Scientist: The target is the DNA/RNA-binding protein Alba-like domain-containing protein from Ichthyophthirius multifiliis: MSEQQQNQRQQHNSSTINVSRTTTSRTIQTRIKGALNHHEKVTVSGIGSAVENVVQSVAELQQKKLVVIAKTTTNLANQQSQRQSHQLLVELTRGEEFKLGGNQQQEQN

The starting minibinder is: SNSALAYALYILIMQIVEEIQEIKKHEKENGELDEEEEERLESAVYVLKVLLKMRESGDPEAVEIINAVLKEVQ

In silico complex, binder last:
Amino acid sequence: MSEQQQNQRQQHNSSTINVSRTTTSRTIQTRIKGALNHHEKVTVSGIGSAVENVVQSVAELQQKKLVVIAKTTTNLANQQSQRQSHQLLVELTRGEEFKLGGNQQQEQN
Amino acid sequence: SNSALAYALYILIMQIVEEIQEIKKHEKENGELDEEEEERLESAVYVLKVLLKMRESGDPEAVEIINAVLKEVQ
């Protein structure tokens, strides 16, 4: 009988991905898909100029039906500078074309 | 050529527009916004402008909706 607890390892079924202005849409999409393999809900966040990258990547995934846009939130984020930055948060769930375990097993053929 | 984003952008636009309209309704009823509401409105407007730029050659309906909301915020 193992006492190690797997328990709360379910990671609460949510995850947040913070996007920078230099993160490419492809990288963002790959991270979203990877996170959705482990979590039922993934939030993608971008601040200031990164907002466009969030929108672009989410829209492309939604067009492919890989995600569903569940909720959108905006905030005025106060960074360590005196300059405030606008933040967009988009909550995503798996879309109808999403394939769990999208990491391909090695195929011999 | 790159018209394939319309539905996703439309969903995002409508969610932000709904938030802005709720804030504007509250302002009309109370005569002012509190600090948190002002901050949310400012950020929602910023995001709508981003969406408009991304839709510059996109769905005319989405552009019209965004422009109408932005005019009302003035």

All structures and outcomes here come from computed predictions, not measurements.

With that design as the template, say whether the binder mutation E42P raises binding.

Colleague: It doesn't; predicted binding is flat. E42, in helix 2, rests against the target's H86, while proline only grazes it, so that contact seems dispensable. The template changes only when a candidate improves on it.

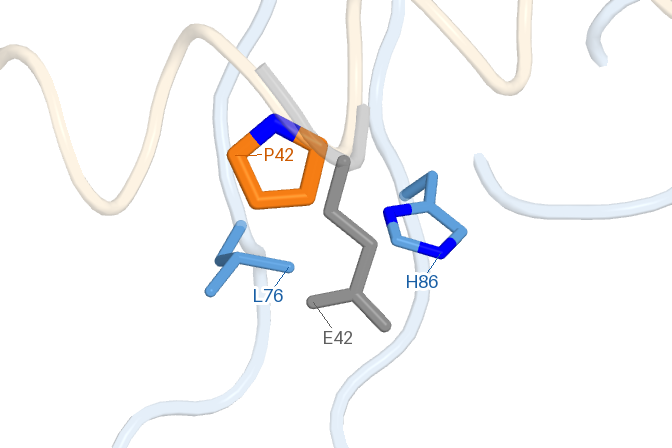
E42P near target L76 and H86, with the old side chain gray, the new one orange and target residues blue. The close-ups each come from a single predicted structure, whose polar contacts are dashed; the description keeps to bonds found in a majority of the models.

Scientist: How's binding affected by A8Y+R40F?

Colleague: Very negatively, in the prediction. A8 in helix 1 sits against the target's A59 and Q62, while R40 hardly reaches target T74. The candidate has no reliable pose. Tyrosine may be too bulky, but either mutation could be responsible.

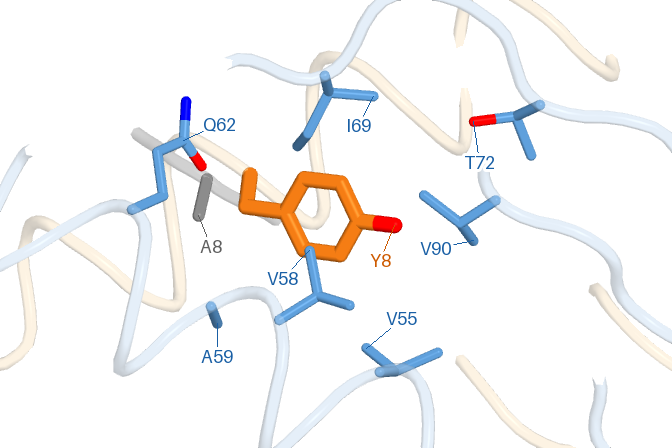
A8Y with target residues including A59, Q62 and I69.

Scientist: Say what L12Q+K53F does to the interaction with the target.

Colleague: It is predicted to loosen it greatly, leaving no dependable pose. L12 nestles against the target's I69 and V90, whereas K53 only brushes target E52. A polar amide in that greasy patch is the likelier culprit.

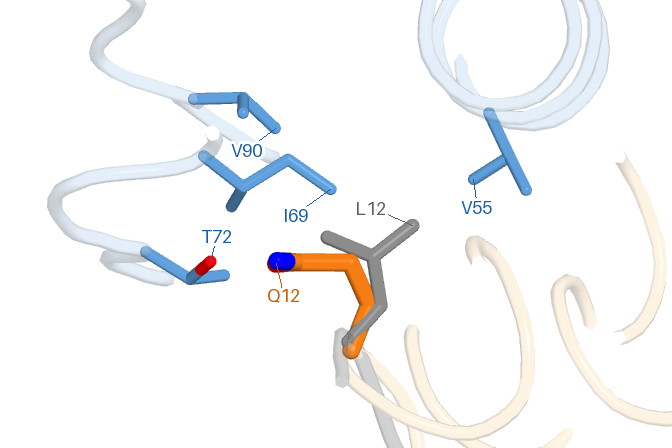
L12Q laid onto the template's pose, with target V55, I69, T72 and V90.

Scientist: What does I11E+I16T do to the binder's affinity?

Colleague: Lowers it, as modelled. Position 11 trades packing on the target's I69 for a hydrogen bond to its Q62, and T16 nearly loses isoleucine's contact with target T72. The new bond apparently cannot replace the nonpolar packing.

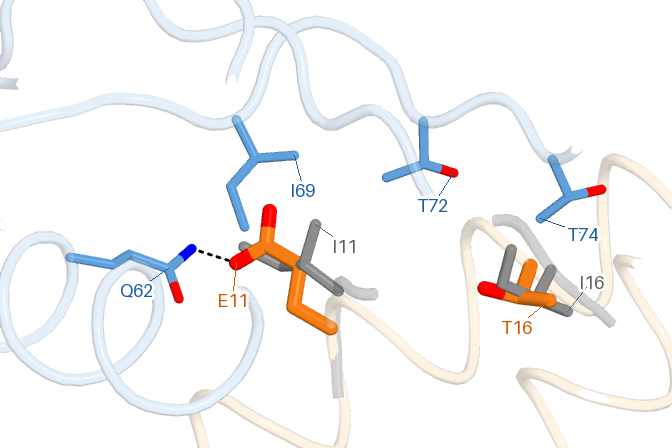
I11E+I16T with target Q62, I69, T72 and T74.

Scientist: Does Y46F make this a weaker binder?

Colleague: No, predicted binding is about unchanged. Removing the hydroxyl costs a hydrogen bond to the target's G48 backbone, but the ring still lies against target H86. Some packing shifts elsewhere, and the hydroxyl looks optional.

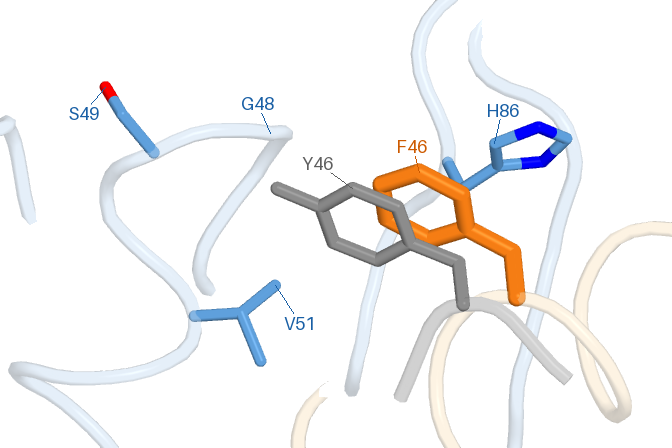
Y46F with target G48, S49, V51 and H86.

Scientist: Can you tell me how binding shifts, if at all, with L5V+A44E?

Colleague: It shifts downward in the prediction. The shorter V5 keeps the target's A59 but loses its E60, and binder A8 loses target Q62. E44 packs and hydrogen-bonds with target T74, which alanine scarcely reached, yet the pair is a net loss.

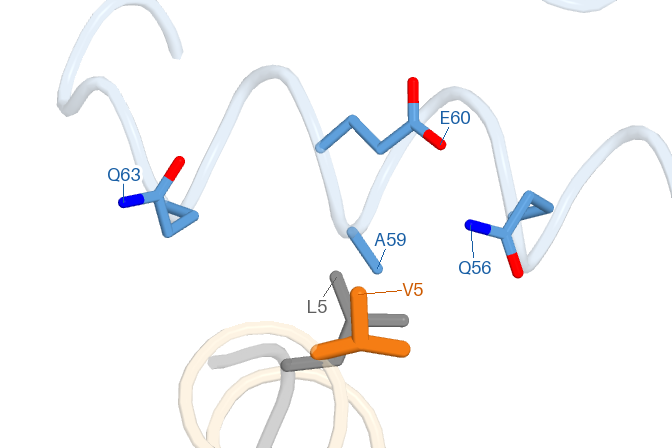
L5V with target Q56, A59, E60 and Q63.

Scientist: Say whether S43L raises binding.

Colleague: It doesn't; it sharply lowers predicted binding. S43 fits against the target's T74, N75 and H86, hydrogen-bonding to H86 and the backbone of N75 and L76. Leucine gives no trustworthy pose; it lacks the hydroxyl and probably overfills the space.

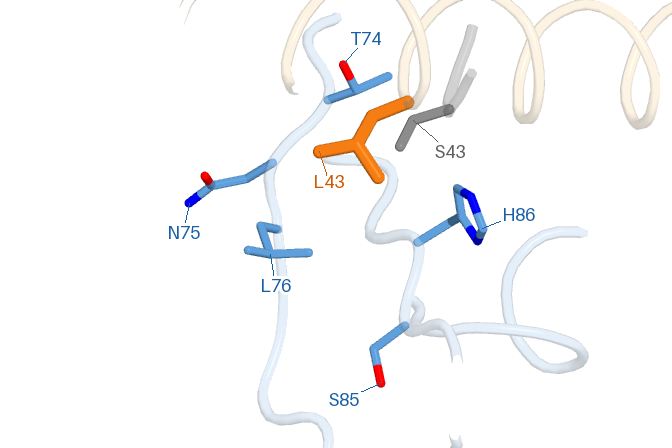
S43L with target T74, N75, L76 and H86.

Scientist: How's binding affected by A4S+I11W+M54S?

Colleague: Negatively, as computed, and the pose becomes uncertain. In the template, A4 meets target Q63, I11 meets target I69, and M54 spans target E52, V55 and Q56. Serine plausibly lacks methionine's reach, but the three effects can't be separated.

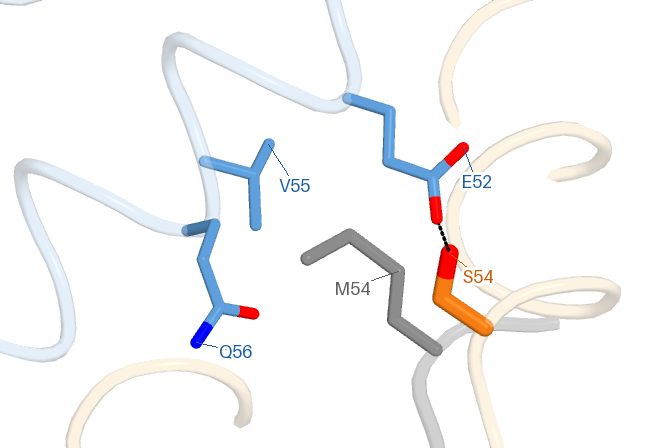
M54S with target E52, V55 and Q56.

Scientist: Say what L12M+E19Q does to the interaction.

Colleague: It tightens the modelled interaction, and this candidate becomes the template. L12 touched the target's I69 and V90; M12 reaches its V55, V58, T72 and V90, suggesting that a flexible chain fits this largely nonpolar patch better. Position 19 swaps a hydrogen bond to target T74 for packing on target T73, and may contribute too.

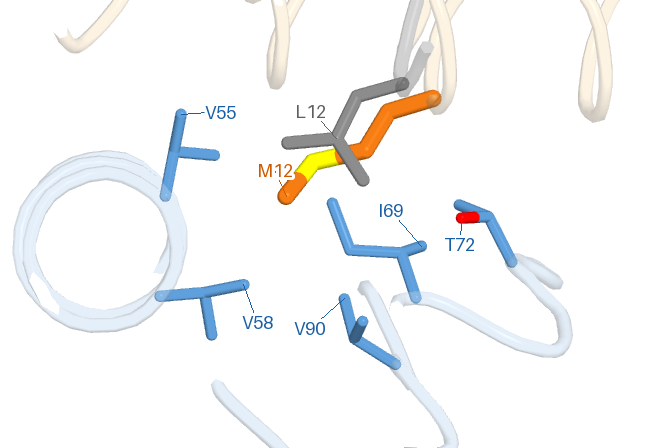
L12M with target V55, V58, I69, T72 and V90.

Scientist: What does Y7A+S43G do to affinity?

Colleague: Nothing meaningful; predicted affinity holds steady, and the template stays. A7 mostly gives up the target's Q62, and G43 loses serine's hydrogen bond to target N75 and most of its packing. Given the leucine result, smallness may matter most at 43, though Y7A could mask a cost.

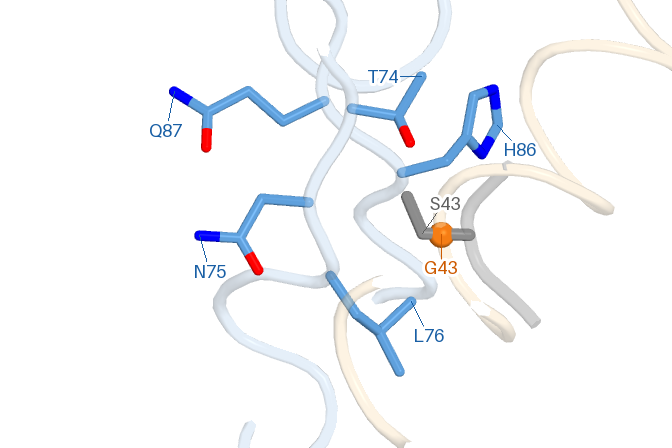
S43G with target T74, N75, L76 and H86.

Scientist: Does Y7A+R40Q make this a weaker binder?

Colleague: No, a stronger one by prediction, so both mutations enter the template. Alanine largely drops tyrosine's contact with target Q62, and Q40, like arginine, only skims target T74. The contacts don't explain the gain.

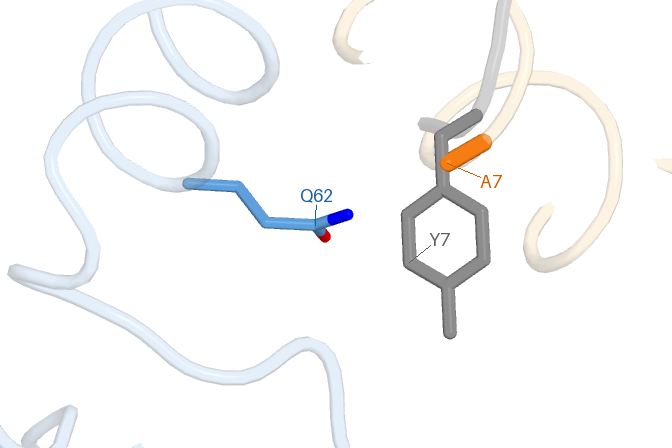
Y7A with target Q62.

Scientist: How does binding shift, if at all, with A8W+E42S?

Colleague: Downward, the prediction says. W8 keeps the target's A59 and adds its Q62, while S42 nearly lets go of target H86. Other contacts appear along helix 2, so the cause is unclear, though bulk at position 8 is again a suspect.

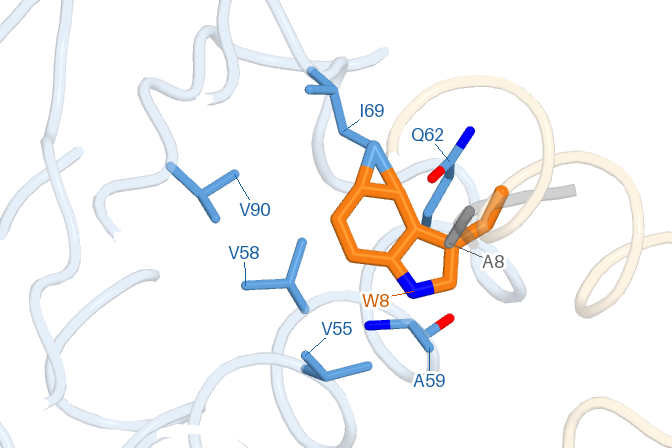
A8W with target residues including A59, Q62 and I69.

Scientist: Say whether E39G+E42L raises binding.

Colleague: It does, as modelled, and both are carried forward. The glutamates leaned on the target's L76 and H86, which their replacements hardly reach. However, the binder's Q40 backbone now hydrogen-bonds to target T74, A44 meets that same threonine, and S43 meets target H86. Helix 2 may settle more closely without the two charged side chains.

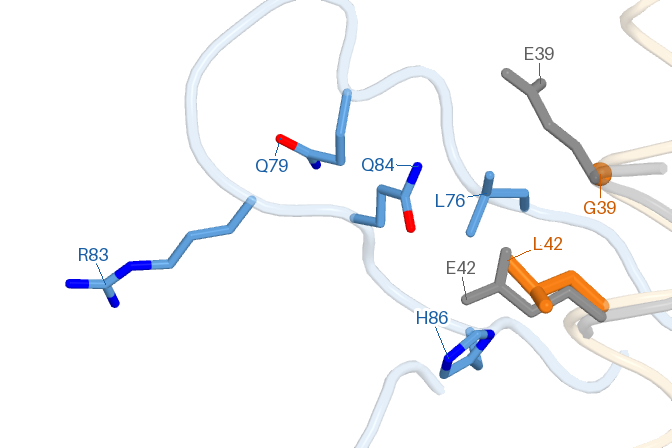
E39G+E42L with target L76, Q79, R83, Q84 and H86.

Scientist: How's binding affected by E35K+L51F+I65L?

Colleague: Positively, in the prediction, making this the template. F51 keeps leucine's contact with target V55 and adds target L88, while binder V47 and V50 gain target V51. The ring plausibly fills this hydrophobic surface better. But position 35 also gains a backbone hydrogen bond to target Q79, so credit is uncertain. Position 65, in helix 3, has no lasting target contact either way.

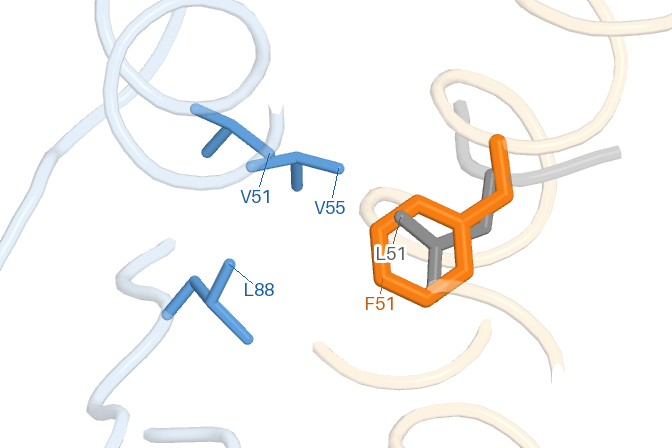
L51F with target V51, V55 and L88.

Scientist: Say what I16K+Q40G+K53R does to the interaction.

Colleague: It loosens the predicted interaction severely, and no clear pose emerges. I16 covered the target's T72 and T74, Q40's backbone bonded to the latter, and K53 had no stable partner. Burying lysine's charge could be costly, and glycine might destabilize helix 2.

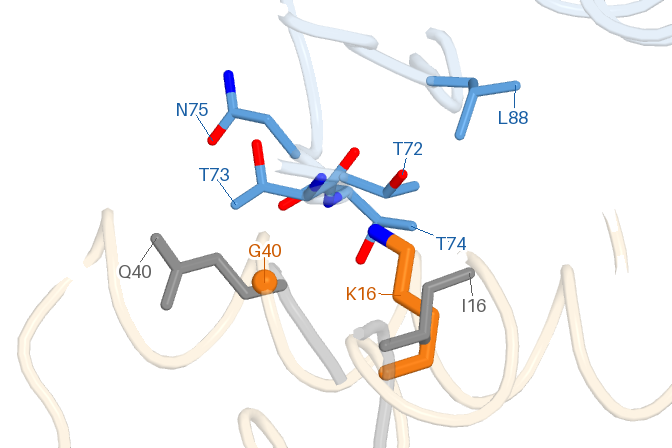
I16K+Q40G laid onto the template's pose, with target residues including T72 and T74.

Scientist: What does Q15V+A44L do to affinity?

Colleague: Lowers it steeply, by prediction. Q15 hydrogen-bonds to the target's strand backbone at I69, A70 and T72, and to the T72 side chain. Valine still touches that threonine, but its side chain cannot make those bonds. L44 retains alanine's contacts with target T74, which points to Q15V, although binder I16 and Q19 also lose contacts.

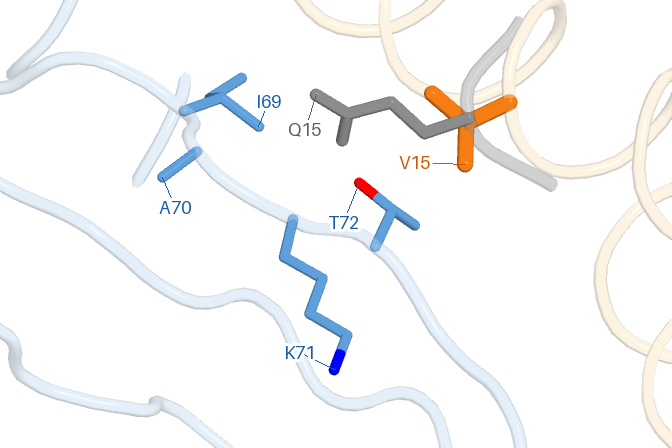
Q15V with target I69, A70, K71 and T72.

Scientist: Does A8N+V47Y make this a weaker binder?

Colleague: Yes, it is expected to be weaker. N8 adds a hydrogen bond to target Q62. Y47 keeps valine's partners, target V51, T74 and L88, and bonds to the target's backbone at G48 and H86. Yet binder Y46 loses target G48 and binder V50 loses target V51, so the larger ring may displace its neighbors.

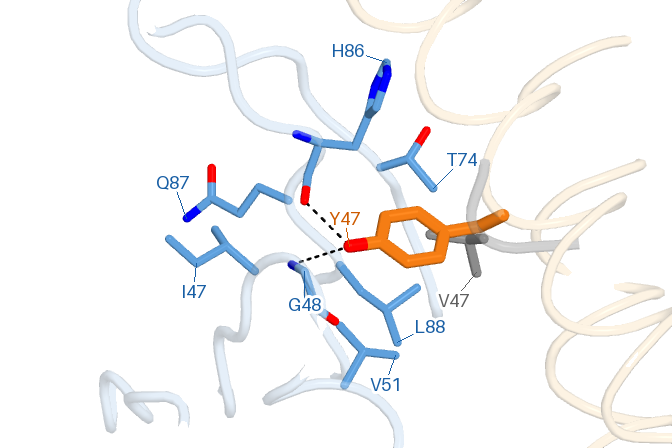
V47Y with target residues including G48, V51, H86 and L88.

Scientist: Can you tell me how binding shifts, if at all, with E38R+K53R?

Colleague: Predicted binding doesn't really shift, so neither is kept. These helix 2 positions make no persistent target contact before or after, which may be why even a charge reversal is tolerated.

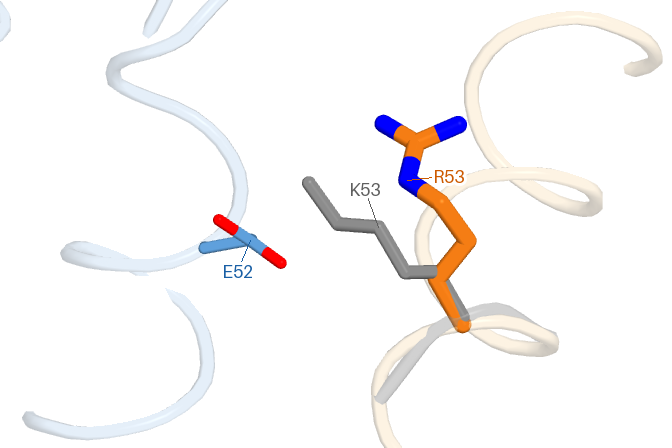
K53R with target E52.

Scientist: Say whether N2D raises binding.

Colleague: It does, as computed, and it is kept. Neither residue engages the target steadily, but binder S1 gains a hydrogen bond to target Q63, while K35 loses its bond to target Q79. Aspartate often stabilizes the start of a helix, so the benefit may be indirect.

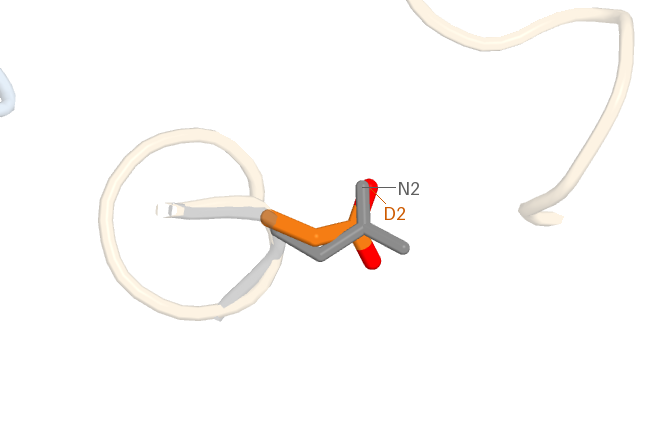
N2D, with no target residue close enough to be drawn.

Scientist: Which design is best overall?

Colleague: That candidate, which is predicted to bind far better than the start, with a confidently modelled interface. It carries N2D+Y7A+L12M+E19Q+E35K+E39G+R40Q+E42L+L51F+I65L, and reads: SDSALAAALYIMIMQIVEQIQEIKKHEKENGELDKEEEGQLLSAVYVLKVFLKMRESGDPEAVELINAVLKEVQ

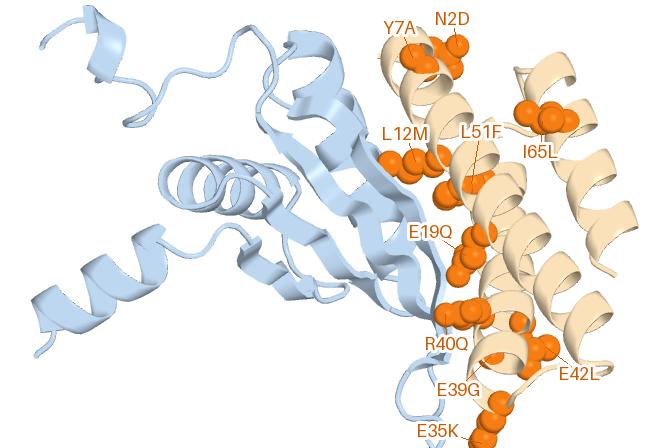
The final complex, with the target pale blue, the binder pale orange and side chains that differ from the start as orange spheres.

Scientist: What does this target want from a binder?

Colleague: The predictions favor nonpolar side chains across the target's helix and strands: binder M12 against target V55, V58 and V90, and binder V47 and F51 over target V51, V55 and L88, supported by binder I11, I16 and M54. Along the target's stretch from I69 to L76, they favor hydrogen bonds from the binder's Q15, Q19 and small S43, and from its backbone at 40 and 44.

They disfavor bulk at binder position 43 and, less certainly because the mutations came in groups, enlarging A8 or V47, putting polar residues at 11, 12, 16 or 54, and losing the amide at 15. Extra contacts alone are no guide: the predictions favor side chains that fit while leaving their neighbors in place.